# Editing a minibinder against TusB

The target is sulfurtransferase complex subunit TusB from Candidatus Methylospira mobilis.

Target sequence: MSTLHLLSQPQALEACLSRAEEGDVVLILGAGALVCRHPEKCATRINLQWRVMRDALEMHGITEARLPHSLQCIDYAAFVDLAAAASRCLSWF

Starting binder: MAKKKTIIEIMREFMEELDEAPDKRKLAAAVKEMVEYHAEMMKENKDDPDVIEALDSLFNEFIAEVAAAKKRRRRRRRRRRRRRRRRRRRRRR

Structure prediction before any mutation:
Amino acid sequence: MSTLHLLSQPQALEACLSRAEEGDVVLILGAGALVCRHPEKCATRINLQWRVMRDALEMHGITEARLPHSLQCIDYAAFVDLAAAASRCLSWF
Amino acid sequence: MAKKKTIIEIMREFMEELDEAPDKRKLAAAVKEMVEYHAEMMKENKDDPDVIEALDSLFNEFIAEVAAAKKRRRRRRRRRRRRRRRRRRRRRR
Repeated sequence: MSTLHLLSQPQALEACLSRAEEGDVVLILGAGALVCRHPEKCATRINLQWRVMRDALEMHGITEARLPHSLQCIDYAAFVDLAAAASRCLSWF
Repeated sequence: MAKKKTIIEIMREFMEELDEAPDKRKLAAAVKEMVEYHAEMMKENKDDPDVIEALDSLFNEFIAEVAAAKKRRRRRRRRRRRRRRRRRRRRRR
């Protein structure tokens, strides 16, 4: 059983991480991409699956190549597959 | 300005657009618009838990329909094949 967490604001990261459990997916979108400028918290929770929308990175001028290996950049087709595999979805804003 | 659409009406329009999407590009565009709209509405209504619950529920319904629509895409290949056969028969007459 896994939860898909949607992180759309950087200030909601701590609340999201307090609820996230092993095997959960954290998908960063919108303004949440600002978290990626200081991605150390993303790299430390290795039991979580980290994803970020490509358009969110582009909107905030964040270079995909500079992201940690654990944070995978995806498009909306991949987003759909993640959502279809999750048992529920929670939004953090 | 006499007929402003509600949040629910707008999200339902995205779901209808999804049902009519003929290819992956239009499917991805519908998902992008819905995701952006949902994130904005979550932020605007963050202090109203009933609205937040409704937004979350409807978004999960949308995501489930996206996954189902992708699976139905392969079955539409057979329908196109039958339609092309019918069109060729009618044009010969």

All structures and binding effects described here are computer predictions, not laboratory measurements.

## Around the target's Y76 and F93

The first mutant combines the binder edits A28T and D56R, and is expected to help. On helix 2, threonine keeps alanine's contact with target Y76 and also reaches A77. On helix 3, the aspartate only grazed target C89 and S91, whereas the longer arginine lies against F93. Added surface contact may explain the gain, though some packing is lost elsewhere. Both edits are kept.

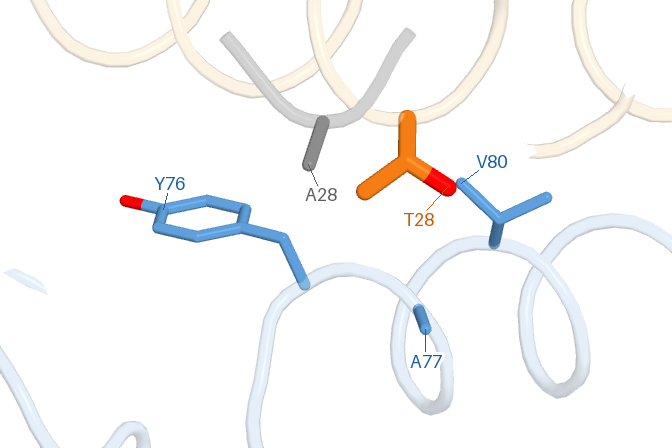
A28T beside target Y76, A77 and V80, with the old side chain gray, the new one orange and target residues blue. Dashes in these pictures mark polar contacts in a single prediction; the text follows the consensus of the predictions, so the two can differ.

Adding K32Y and K71R to the best design so far is expected to hurt badly. Binder K32 rested on target Y76, while K71 had no steady partner. The mutant has no reliable modelled placement, so its contacts cannot explain the loss.

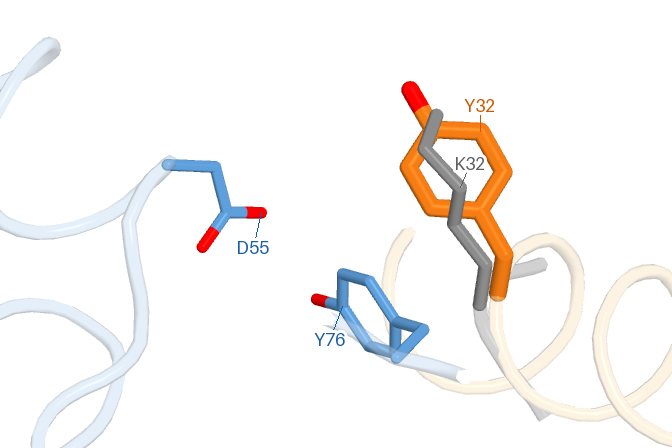
K32Y near target D55 and Y76.

K24G with V35I is also expected to hurt severely, leaving the binding mode uncertain. Binder K24 touched target A77 and formed a salt bridge with D81, neither of which a glycine side chain can do. Isoleucine also adds bulk where binder V35 met target Y76.

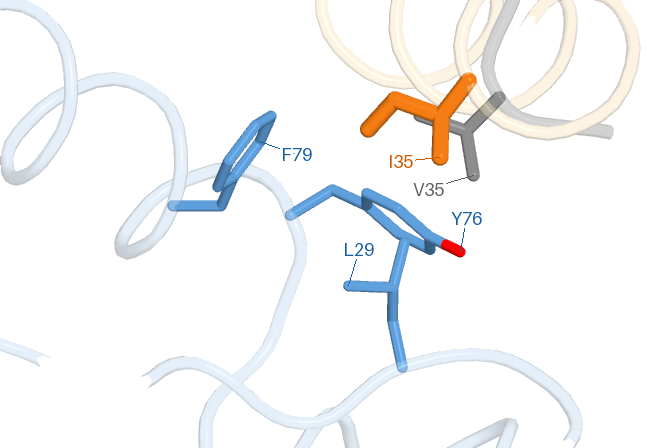
V35I near target L29, Y76 and F79.

## The target's F79 and V80

The pair I63V and V66E is expected to hurt considerably, and yields no dependable pose. Binder I63 sat against target L6, F79 and C89, and V66 against V80 and A83. Valine merely trims the first contact, but glutamate puts a charge on a nonpolar patch, making it the likelier culprit.

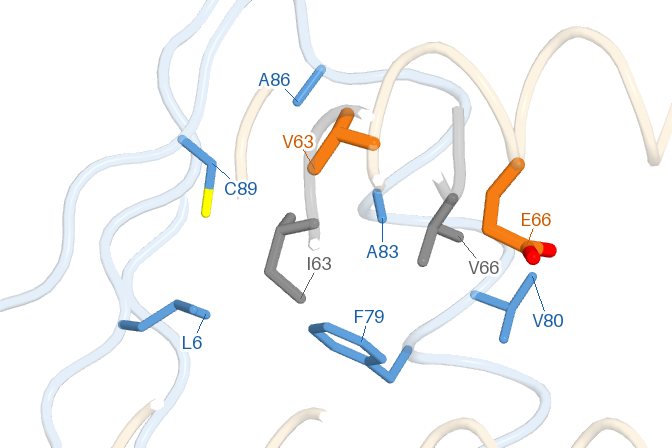
I63V and V66E among target L6, F79, V80, A83 and C89.

Together, V31L and I52M are expected to help. Binder V31 touched target F79 and V80, and the longer leucine adds Y76. Binder I52 had no consistent contact, whereas flexible methionine reaches target F93. Both seem to extend hydrophobic packing, and R56 gains a hydrogen bond to the backbone of target S91. This becomes the best design so far.

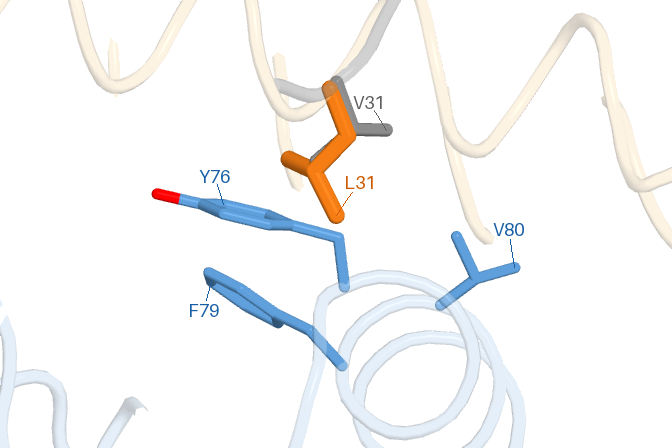
V31L against target Y76, F79 and V80.

A mutant carrying K24M, K32F, R56D and F59L is expected to hurt greatly. M24 retains the packing on target A77 and V80 but gives up the salt bridge to D81. Binder F32 meets target Y76 as the lysine did, and D56 still contacts target S91 and F93. Binder F59 lay against target L6 and L29, but the smaller leucine only brushes L6 and S91. The lost charge pair and looser packing are both plausible causes.

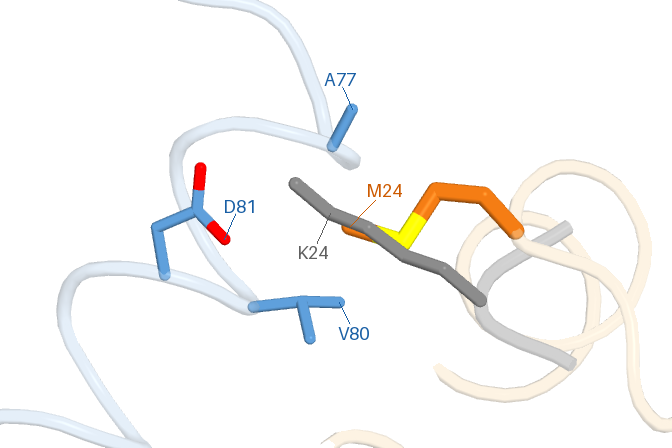
K24M beside target A77, V80 and D81.

## The strands carrying target L6 and L29

F59W plus A67E is expected to hurt sharply, with no trustworthy placement on the target. Tryptophan may be too large for the space binder F59 fills beside target L6 and L29. Glutamate, meanwhile, brings bulk and charge to the close contact between binder A67 and target A84.

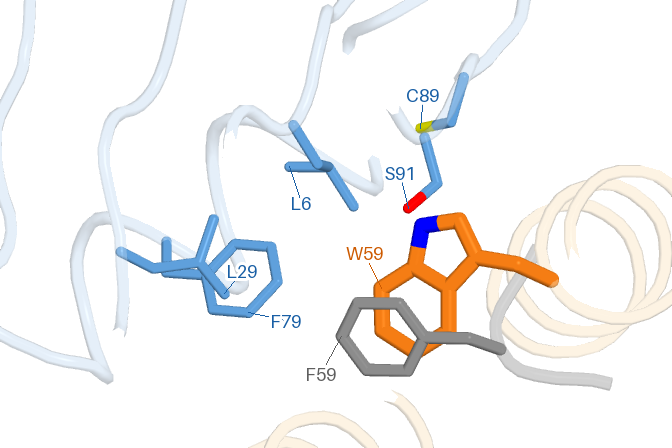
F59W near target L6, L29, F79, C89 and S91.

With M52V and F59Y, the change is expected to hurt, though less drastically. The short valine hardly reaches target F93, which methionine packed against. Tyrosine keeps target L6 but trades L29 for S91, perhaps because its hydroxyl suits a more polar neighbor. Binder R56 also loses its backbone hydrogen bond to target S91.

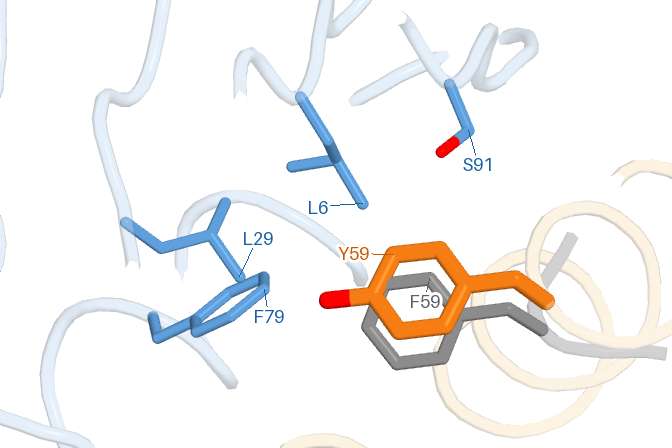
F59Y among target L6, L29, F79 and S91.

Introducing L55Q and F59R is expected to hurt a great deal, and the pose becomes unreliable. Binder L55 only skimmed target F93, so it had little contact to lose. Arginine at 59 looks costlier, since it replaces a nonpolar ring with a charge beside two target leucines.

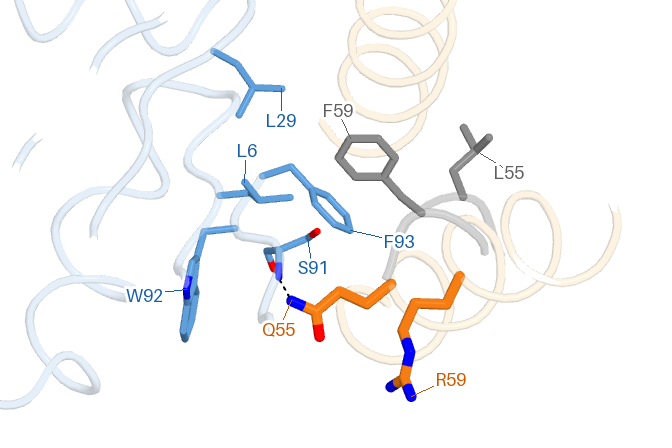
F59R and L55Q near target L6, L29, S91, W92 and F93.

## Helix 2 against the target's Y76 patch

Combining L31V with A67V is expected to hurt markedly. Returning to valine keeps target F79 and V80 but surrenders Y76. At binder position 67, alanine packed on target A84, yet the larger valine only grazes A83 and A84. Its branched side chain may hold helix 3 away, which would fit binder V66 losing target V80.

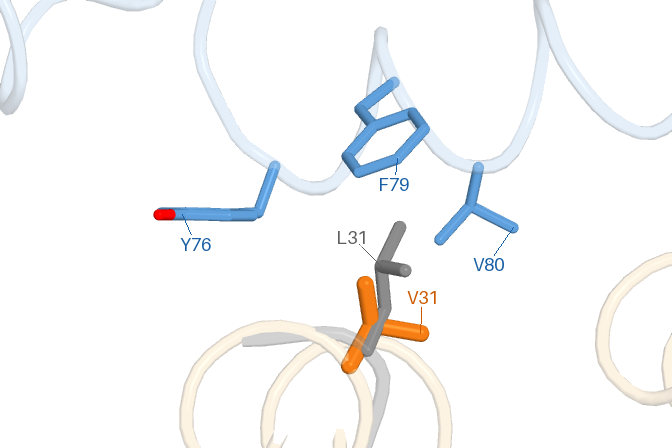
L31V beside target Y76, F79 and V80.

The edits K32F and L55E are expected to hurt heavily, and no convincing complex emerges. They replace the lysine on target Y76 with a rigid ring and put a charge near target F93. Phenylalanine at 32 could still reach Y76 in an earlier mutant, so a simple clash is not an obvious explanation.

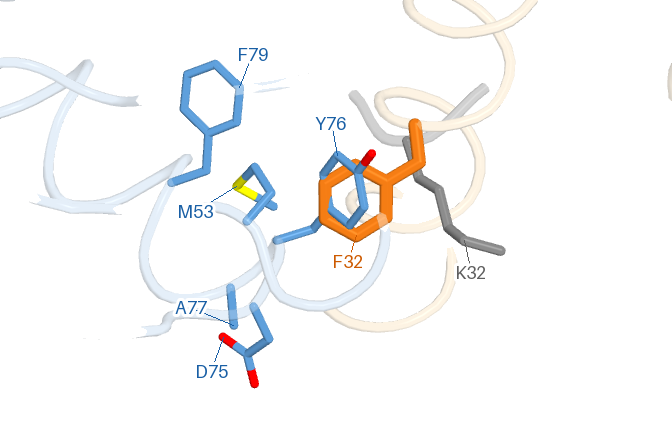
K32F, laid onto the earlier design's pose, near target M53, D75, Y76, A77 and F79.

L27M and L31D are expected to hurt badly, again without a credible pose. Binder L27 was only marginally in touch with target V80, but L31 nestled among Y76, F79 and V80. Aspartate would have to shed water there without a compensating partner, which probably matters more than exchanging leucine for methionine.

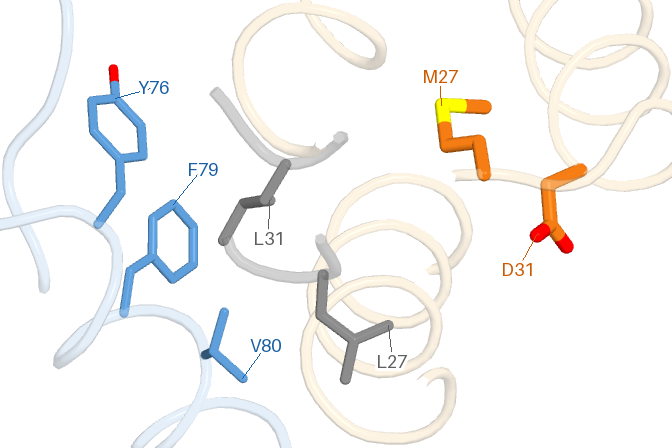
L31D and L27M, laid onto the earlier design's pose, near target Y76, F79 and V80.

Pairing K24G with V35K is expected to hurt. Binder K35 keeps valine's packing on target L29 and Y76, and adds a salt bridge to D55 and a hydrogen bond to Y76. G24, however, loses target A77, V80 and D81. The new polar contacts apparently fail to repay that loss, or carry a desolvation cost of their own.

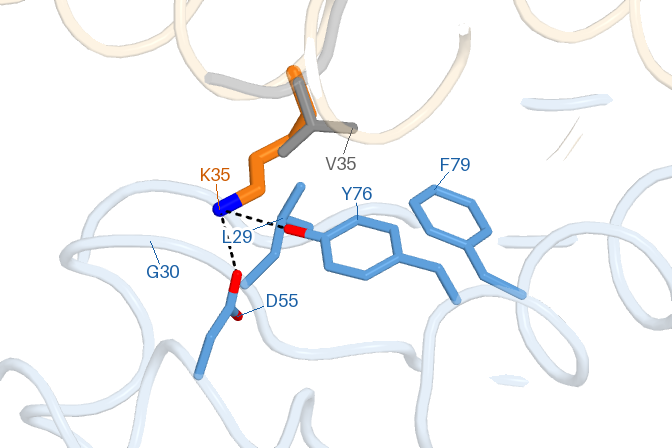
V35K among target L29, G30, D55, Y76 and F79.

The mutant with L31K and R56N is expected to hurt severely, and its placement is uncertain. Lysine brings a charge into the target's Y76, F79 and V80 cluster, where leucine fitted. Asparagine may also be too short to reproduce both the packing of binder R56 on target F93 and its bond to the S91 backbone.

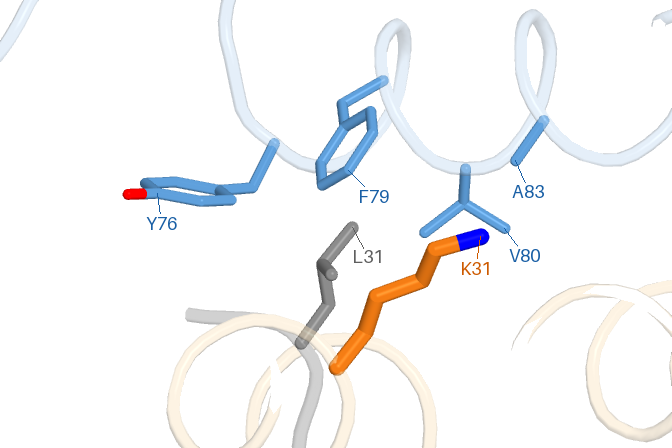
L31K near target Y76, F79, V80 and A83.

## Helix 3 along the target's A84 and C89

A30I, M42I, I63V and K71R together are expected to help. Binder position 30 makes no steady target contact with either side chain. I42 keeps target F93 and swaps S8 for Q9, while V63 preserves isoleucine's contacts with target L6, F79 and C89. Binder K71 scarcely met target A84, but arginine packs against it and hydrogen-bonds to the backbone of A84 and A86. Binder R56 shifts its backbone bond from target S91 to F93.

The new arginine bonds are a plausible source of the gain, although no edit is isolated. I63V and K71R each appeared in an unfavorable pair earlier, which suggests their partners were responsible. All four edits join the best design so far.

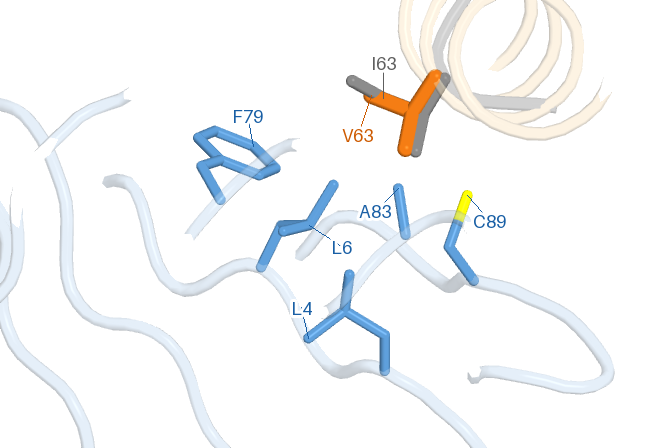
I63V against target L4, L6, F79, A83 and C89.

Applying K24E, L31I, K32I and V63I is expected to hurt greatly, and leaves no well-defined pose. Glutamate at 24 would face target D81 with a like charge in place of a salt bridge. Isoleucines at 31 and 32 reshape the surface that met target Y76. Position 63 held isoleucine in earlier well-placed designs, so that reversal is a weaker suspect.

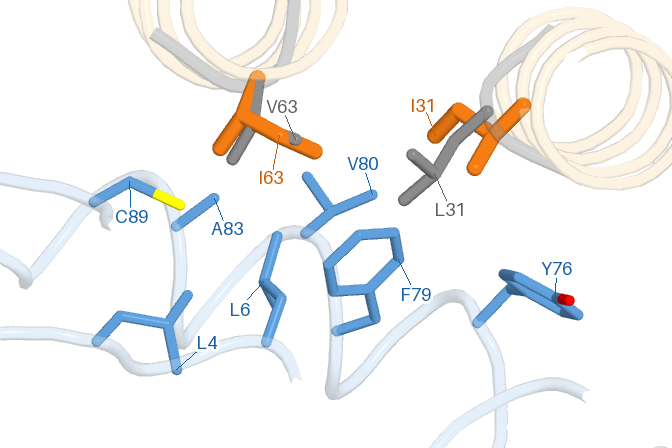
V63I and L31I near target L4, L6, Y76, F79, V80, A83 and C89.

## What this target wants from a binder

The best design overall carries A28T, A30I, V31L, M42I, I52M, D56R, I63V and K71R. It is predicted to bind far better than the start, with a confidently modelled interface.

Final binder: MAKKKTIIEIMREFMEELDEAPDKRKLTAILKEMVEYHAEMIKENKDDPDVMEALRSLFNEFVAEVAAAKRRRRRRRRRRRRRRRRRRRRRRR

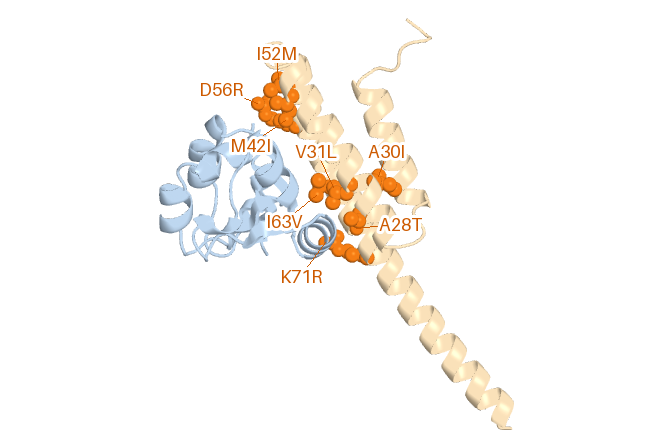
The final complex, with the target pale blue, the binder pale orange and side chains that differ from the start as orange spheres.

The predictions favor a nonpolar center across binder helices 2 and 3. Leucine at 31 suits target Y76, F79 and V80, and phenylalanine at 59 suits target L6 and L29. Compact residues fill in around them: threonine at 28, valine at 35 and 66, valine or isoleucine at 63, and alanine at 67. Target F93 is covered by binder H38, I42, M52, L55 and R56.

At the rim, the predictions favor long, positively charged side chains. Binder K24 and K70 pair with target D81, K32 lies on target Y76, and R56 and R71 bond to the target's backbone. Binder N60 adds hydrogen bonds to target S91.

The changes to avoid appear to be charges at binder positions 31, 59, 66 and 67, larger side chains at 67, rings at 32, and replacing K24 or F59. Because the edits always came in groups, these preferences are inferences about individual positions.